# Nanobody mutants against an Arcobacteraceae rhodanese domain-containing protein

The target is a rhodanese domain-containing protein from Arcobacteraceae.

Target sequence: MKKLFILITLISYLTTASFAKDVKSLIVDELEVFIQKNIIIVDIRDKSKWKQTGIIPNSYRITYTSKDEKKWLHTLIRLIKDKNRAFVLISKDGKKAEKLASKLYNEKKMRNAMYLKGGIDEWVDSDRKIINY

Starting nanobody, numbered sequentially along the chain: QVKLEESGGGLVQAGRSLRLSCAASEHISRFRAMGWFRQAPGKERESVAVIKTGSGRTSYADSVKGRFTISRDNAKKTLYLQMNSLKPEDTAVYYCAAKAYLSDGFDSWGQGTQVTVSS

Computed backbone of the complex, before any changes:
């Protein structure tokens, strides 16, 4: 291999943005602390899921669909009042919440967007409290 | 009121298999967990197998791991316990139980079904 070719590859690797940190995930114990600190928690599931399982204590309920993303974002911003405000997204298993939080982090520069890893399923599996919706 | 009714118990020779059923009056998805418990004469009731209804995650007592399988049929509102390689020490009354989403513990119980494993 030529030295110049290796150096160009290394420089390109070094000049590309290194994503040492993705959008932050929380485990259940950390979310318990955030509930006590009144960090904003947003449950993005459908209403039928709130009725079925209840909700995590102190959760706001704002169903997310891709069809209504602009309206959803407007509602979220009205709630947090500052795009840099910390908030946690809740979905069933955490996957939808991760994708949405990552999108907000990267595209809307909401650097304090977070999600619960494993979603409400993990919260329930860990025998944590659920309240009426 | 949730109603739970066990069936499928009986007398069985060691090494054989038995399947217990639990019919629920509500859809299984309405609970956060369902499980099988057992009580042998002179002993305290113990957890045998639990299924978390949202995630589908299961857990088992060490004494039954690899031999017993908990499962469900949501359309039939039925919980199952497949008990393979039965041993005399599995002899007990087996109870079906359910845990509501708002509950701190299992709050609905069946009347129990006797399982007797002979040598």
């Amino acid at each position: 291999m030529k030295k110049l070719f290796i150096l160009i590859t290394l420089i390109s690797y070094l000049t590309t943005a290194s994503f040492a940190k993705d959008v932050k995930s929380l485990i259940v114990d950390e979310l318990e602390v955030f509930i006590q600190k009144n960090i904003i928690i947003v449950d993005i599931r459908d209403k039928s899921k709130w009725k079925q399982t209840g909700i995590i204590p102190n959760s706001y309920r704002i169903t997310y669909t891709s069809k209504d993303e602009k309206k959803w974002l407007h509602t979220l911003i009205r709630l947090i009042k500052d795009k840099n405000r910390a908030f946690v997204l809740i979905s069933k298993d955490g996957k939808k919440a991760e994708k949405l939080a990552s999108k907000l982090y990267n595209e809307k520069k909401m650097r304090n967007a977070m999600y619960l890893k494993g979603g409400i399923d993990e919260w329930v599996d860990s025998d944590r409290k659920i309240i009426n919706y | 009121q949730v109603k739970l009714e066990e069936s499928g118990g009986g007398l069985v020779q060691a090494g054989r298999s038995l399947r217990l059923s639990c019919a629920a009056s509500e859809h299984i998805s309405r609970f956060r967990a369902m499980g099988w418990f057992r009580q042998a004469p002179g002993k305290e009731r113990e957890s045998v197998a639990v299924i978390k209804t949202g995630s589908g995650r299961t857990s088992y007592a060490d004494s039954v791991k690899g031999r017993f399988t908990i499962s469900r049929d949501n359309a039939k509102k039925t919980l199952y316990l497949q008990m393979n390689s039965l041993k005399p020490e599995d002899t007990a009354v087996y109870y079906c139980a359910a845990k509501a989403y708002l509950s701190d513990g299992f709050d609905s119980w069946g009347q129990g079904t006797q399982v007797t494993v002979s040598s």

All structures and binding outcomes here are computational estimates, and none has been measured.

## S29D

S29D leaves the nanobody a stronger predicted binder than the starting design. In CDR1, Ser29 hydrogen-bonds to the target's Gln52 through both backbone and side chain, whereas Asp29 keeps only the backbone bond, so the contacts don't explain the gain. This mutant becomes the reference, the best design so far, on which further changes are made.

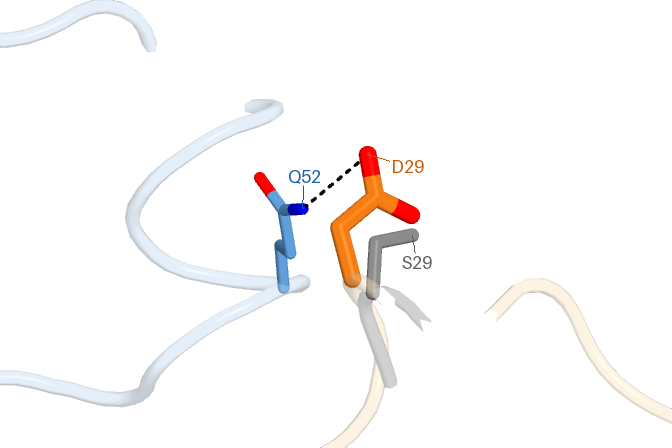
S29D beside the target's Gln52, with the old side chain gray, the new one orange and target residues blue. Each close-up shows one of several predicted models, with close polar atoms joined by dashes; the text goes by what most predictions agree on, which may be fewer bonds.

## L102F

The L102F mutant is predicted to engage the target less strongly than the reference does. In CDR3, Leu102 rests against the target's Ile130 and Ile131. The phenylalanine keeps Ile130 but trades Ile131 for the target's Thr53, Gly54 and Asn132. Meanwhile, the binder's Arg32 loses its hydrogen bond to the target's Arg128 backbone, and its Lys99 loses a salt bridge to Asp127. The ring may not fit easily in this setting.

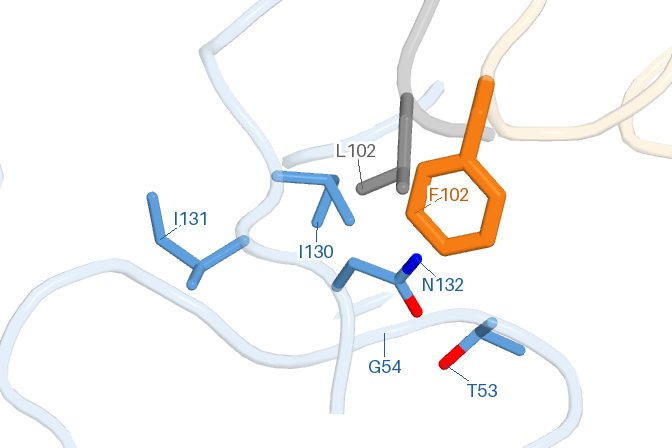
L102F with the target's Thr53, Gly54, Ile130, Ile131 and Asn132.

## K52E

When K52E is introduced, predicted binding is greatly weakened. Lys52, in CDR2, lies against the target's Asp125, hydrogen-bonds to its backbone and forms a salt bridge with Asp127. Glutamate yields no reliable pose, probably because it brings negative charge to an already acidic patch.

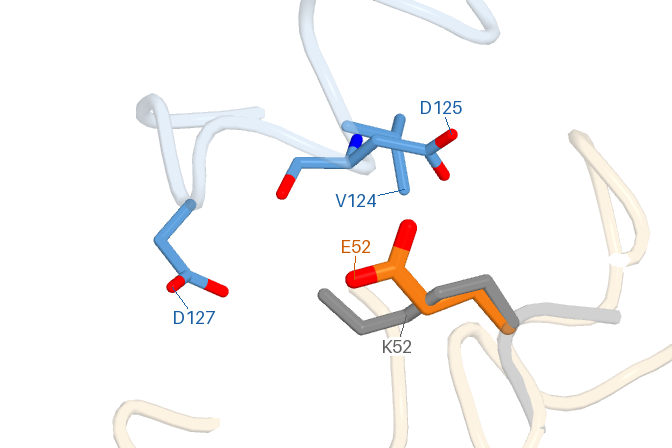
K52E laid onto the reference pose, near the target's Val124, Asp125 and Asp127.

## R32N

The prediction for R32N is a loss. Arg32, in CDR1, leans on the target's Val124 and hydrogen-bonds to the backbones of Val124 and Arg128. Asparagine only grazes Val124 and seems too short to do the same job. The binder also loses the Lys52 hydrogen bond to Asp125 and the Lys99 salt bridge.

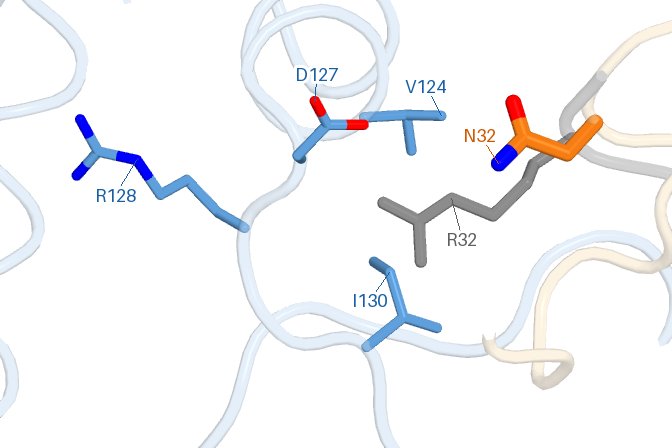
R32N with the target's Val124, Asp127, Arg128 and Ile130.

## D29S + R32Y + K52R

D29S + R32Y + K52R leaves a much weaker predicted binder, with no dependable pose. It reverts position 29 and replaces both basic residues around the target's Val124 and Asp125. Losing Arg32 is a plausible cause, but the three effects can't be separated.

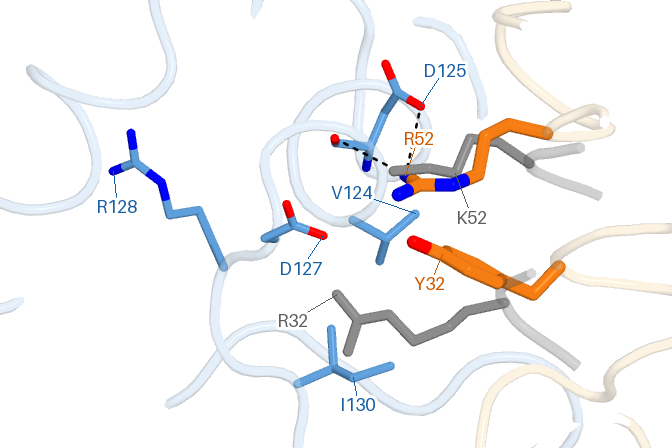
R32Y and K52R near the target's Val124, Asp125, Asp127 and Arg128.

## R30Q + R32T + Y101F

The R30Q + R32T + Y101F mutant is expected to bind far less strongly than the reference and can't be placed reliably. The binder's Arg30 only brushes the target's Gln52, while Tyr101, in CDR3, sits against the target's Thr53 and Val124. Shortening residue 32 or removing the tyrosine hydroxyl could each contribute.

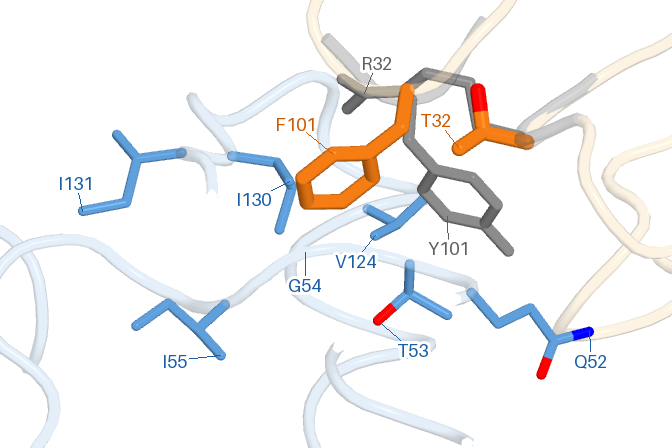
Y101F and R32T laid onto the reference pose, near the target's Thr53, Val124 and Ile130.

## R32K + K52R + L102M

With R32K + K52R + L102M, predicted binding is essentially unchanged, and the reference stays. Lys32 still contacts the target's Val124, and Arg52 keeps the Asp125 contact and Asp127 salt bridge, though neither retains its hydrogen bonds to the target backbone. Met102 covers the target's Ile130 and Ile131 and adds Asn132. Preserving length, charge and hydrophobicity is apparently enough for this combination.

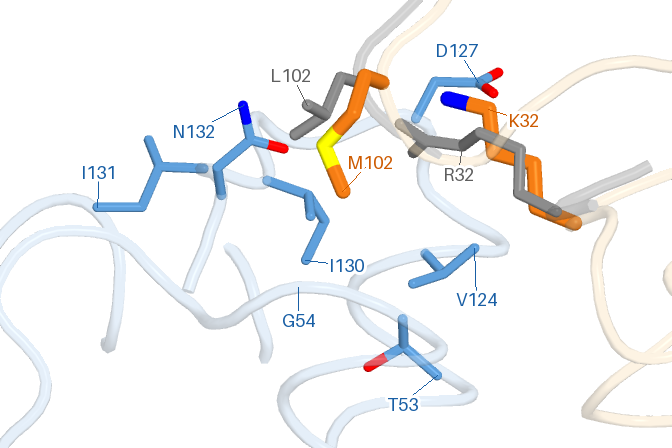
L102M and R32K with the target's Val124, Asp127, Ile130, Ile131 and Asn132.

## D29S + K52N + Y101S

For D29S + K52N + Y101S, the computed result is a large loss, with no settled pose. Besides reverting position 29, it removes the charge facing the target's Asp127 and the ring against Val124. Either could be costly.

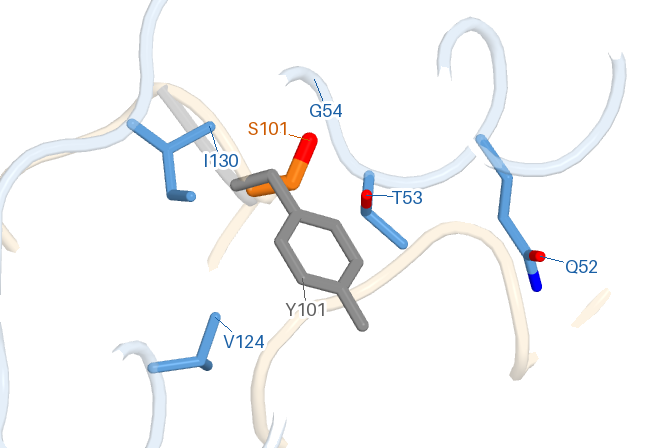
Y101S laid onto the reference pose, near the target's Gln52, Thr53 and Val124.

## Y101H

Y101H alone leaves a far weaker predicted binder, without a trustworthy pose. Histidine is aromatic but smaller and more polar than tyrosine, and presumably can't cover the target's Thr53 and Val124 as well.

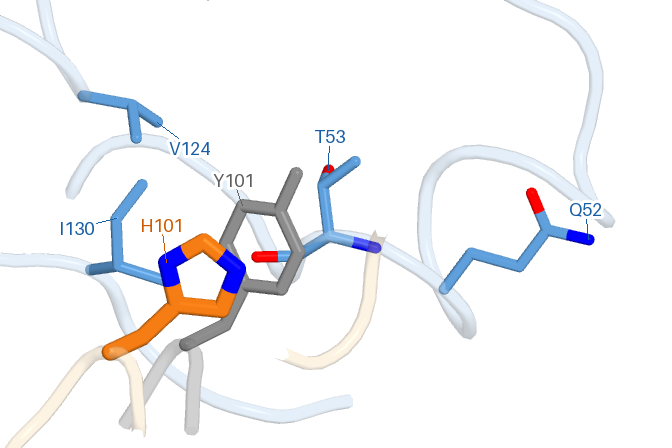
Y101H with the target's Gln52, Thr53, Val124 and Ile130.

## Y101T

The Y101T mutant is also predicted to bind much less strongly than the reference, and its placement is uncertain. Threonine keeps a hydroxyl, but on a short, branched side chain that is unlikely to span the target's Thr53 and Val124.

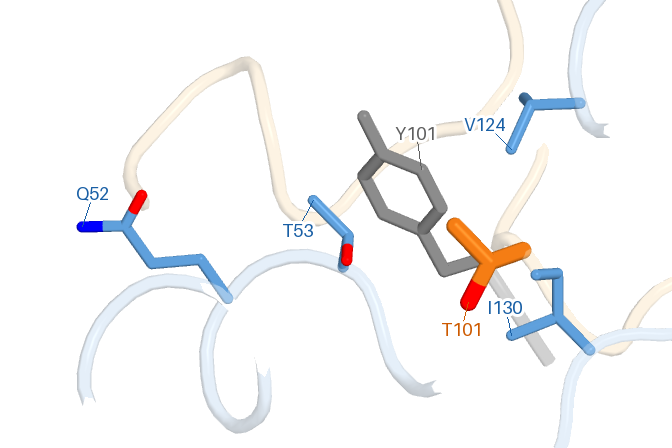
Y101T with the target's Gln52, Thr53, Val124 and Ile130.

## R30H

R30H leaves predicted binding about where it was and isn't carried forward. Like arginine, histidine only skims the target's Gln52, which suggests that this CDR1 side chain contributes little.

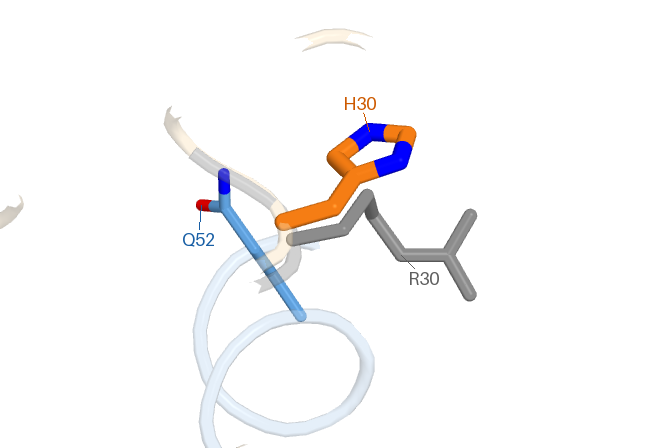
R30H beside the target's Gln52.

## R32S + G54L + S55T

The prediction for R32S + G54L + S55T is a large loss, and no convincing pose emerges. In the reference's CDR2, the Gly54 backbone hydrogen-bonds to the target's Lys92, and Ser55 to Asp125. Added bulk might distort this loop, but the simultaneous loss of Arg32 prevents assigning blame.

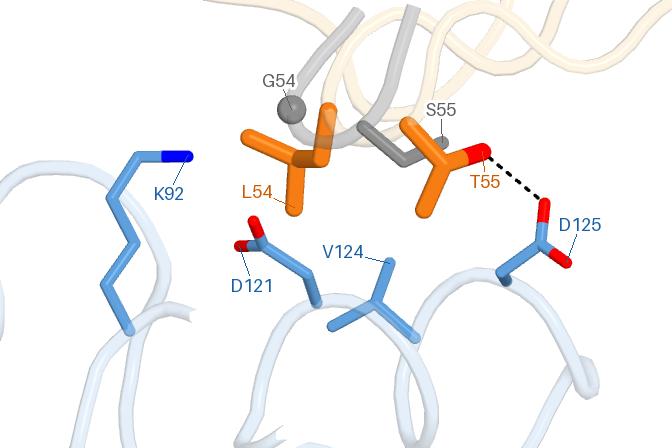
S55T and G54L near the target's Lys92, Asp121, Val124 and Asp125.

## Y101Q

Y101Q gives a much weaker predicted binder, again with no reliable placement. Glutamine has reach and can hydrogen-bond, but lacks a broad ring. Together with histidine and threonine, it suggests that the target's Thr53 and Val124 need a large aromatic face against them.

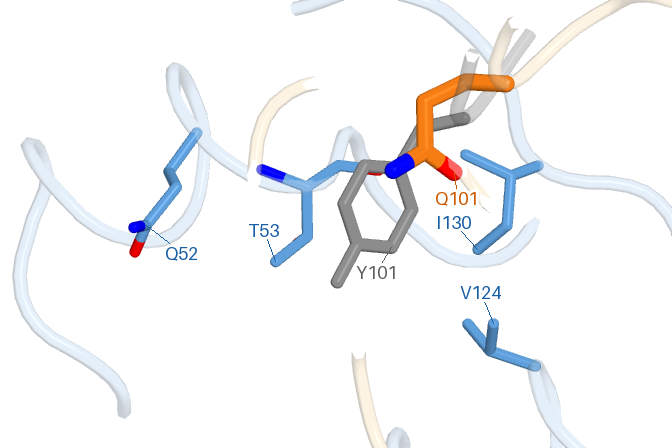
Y101Q with the target's Gln52, Thr53, Val124 and Ile130.

## S55I

The S55I mutant is predicted to engage the target about as strongly as the reference, which is retained. Isoleucine gives up the serine's side-chain hydrogen bond but rests against the target's Asp125, which now hydrogen-bonds to the backbones of binder residues 54 to 56. The binder loses the Gly54 bond to Lys92 and the salt bridges from Arg57 to Asp125 and Lys99 to Asp127. Gains and losses appear to cancel.

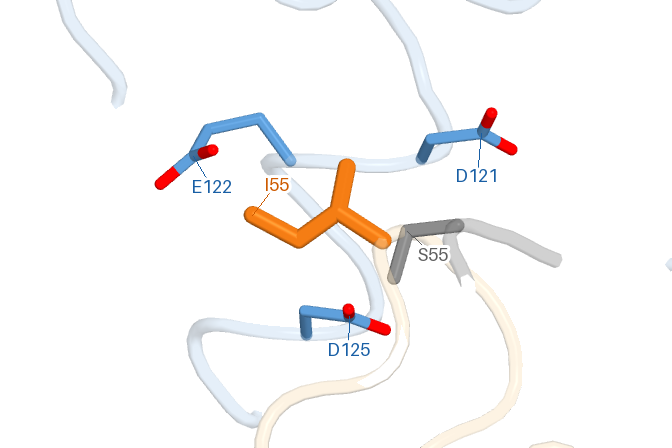
S55I with the target's Asp121, Glu122 and Asp125.

## D29L

When D29L is introduced, predicted binding is weakened. Leucine loses the backbone hydrogen bond to the target's Gln52 and makes only glancing contact. Serine and aspartate both keep that bond, so a small polar residue may hold CDR1 in a more suitable position.

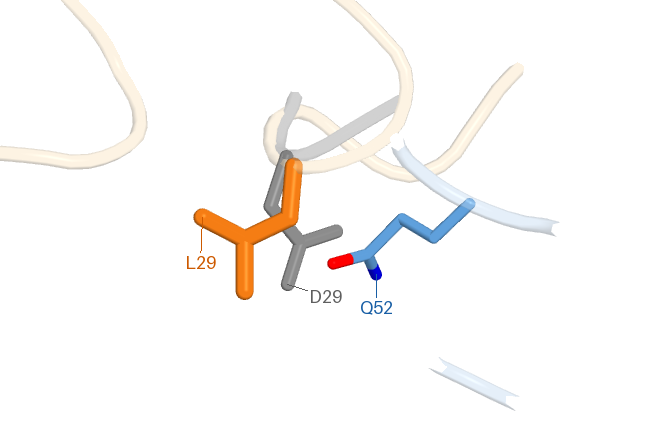
D29L beside the target's Gln52.

## S55H

The prediction for S55H is a gain, making it the new reference. Where serine hydrogen-bonds to the target's Asp125, histidine lies against the helical Asp121 and Glu122 and hydrogen-bonds to the Gly118 backbone. The binder's backbone at positions 54 and 55 now engages Asp125, while the Gly54 bond to Lys92 and the Arg57 salt bridge to Asp125 disappear. Isoleucine produces a similar rearrangement without a gain, so the advantage probably comes from the polar ring and its extra reach.

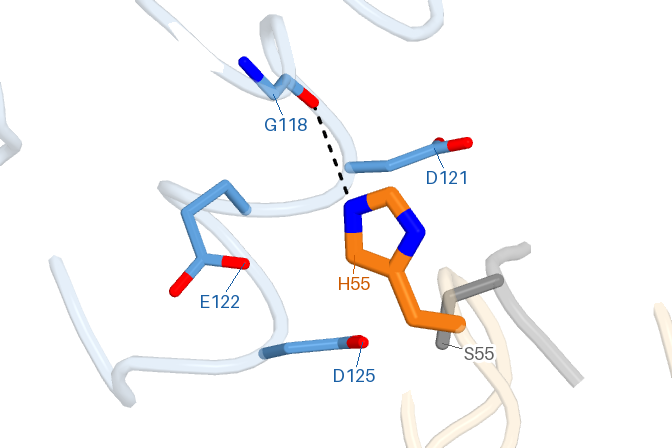
S55H with the target's Gly118, Asp121, Glu122 and Asp125.

## R32V

R32V leaves a far weaker predicted binder than this reference. Valine still contacts the target's Val124, but has no positive charge and can't make arginine's hydrogen bonds to the target backbone. Hydrophobic contact alone seems insufficient, and the earlier tolerance of lysine points to length and charge as what matters.

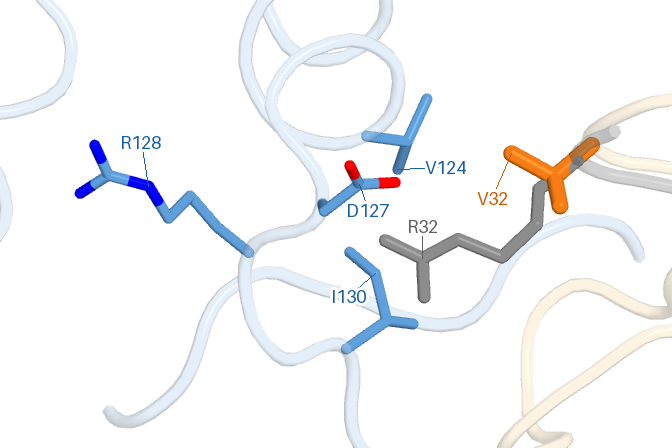
R32V with the target's Val124, Asp127, Arg128 and Ile130.

## T53L + A100G + L102F

The T53L + A100G + L102F mutant is predicted to bind more strongly than the reference and replaces it. The binder's residue 53 only grazes the target's Asp125 before and after, and residue 100 makes no lasting contact. Phe102 again trades the target's Ile131 for its Thr53, Gly54 and Asn132, keeping Ile130. The binder's Arg32 exchanges its Arg128 hydrogen bond for a salt bridge to Asp127, and His55 reaches the target's Asp93.

L102F alone was a predicted loss, so context matters. Gly100 might loosen CDR3 enough to seat the ring, but Leu53 and His55 are also new since that mutant, and no single change can take the credit.

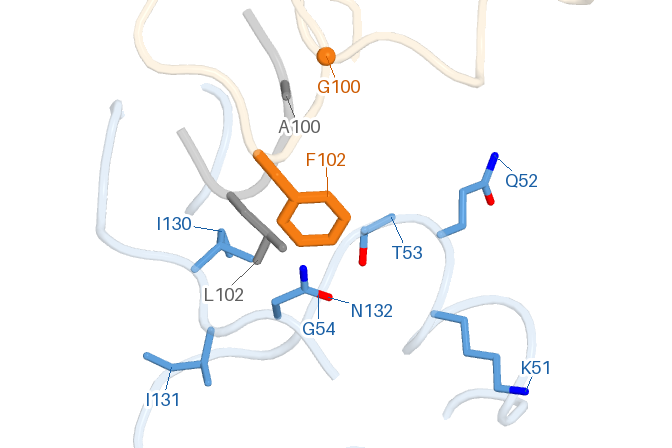
L102F and A100G near the target's Thr53, Gly54, Ile130, Ile131 and Asn132.

## The final design

The best design carries S29D + T53L + S55H + A100G + L102F. It is predicted to bind far better than the starting nanobody, with a confidently modelled interface.

Final sequence: QVKLEESGGGLVQAGRSLRLSCAASEHIDRFRAMGWFRQAPGKERESVAVIKLGHGRTSYADSVKGRFTISRDNAKKTLYLQMNSLKPEDTAVYYCAAKGYFSDGFDSWGQGTQVTVSS

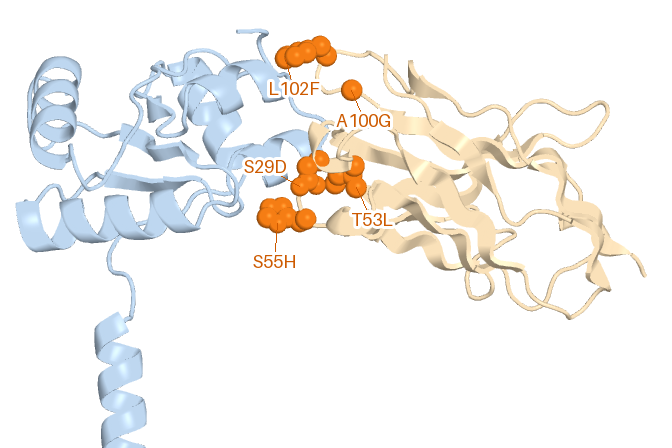
The final complex, with the target pale blue, the binder pale orange and side chains that differ from the start as orange spheres.

## What this target wants

The predictions favor long, basic side chains at binder positions 32 and 52, facing the target's Val124, Asp125 and Asp127. Arg32 and Lys52 serve well, and swapping them is tolerated alongside L102M. The binder's Arg57 adds a salt bridge to Glu122. At position 55, histidine is preferred, reaching the target's Gly118, Asp121 and Glu122 while the CDR2 backbone holds Asp125.

In CDR3, the predictions favor Tyr101 against the target's Thr53 and Val124, and a hydrophobic residue at 102 beside Ile130, with phenylalanine favored only in the final combination. Aspartate is preferred at binder position 29, although it makes no steady contact in the final model, and position 30 accepts histidine.

The changes to avoid are an acidic residue at 52, a short neutral one at 32, leucine at 29, and smaller polar replacements for Tyr101.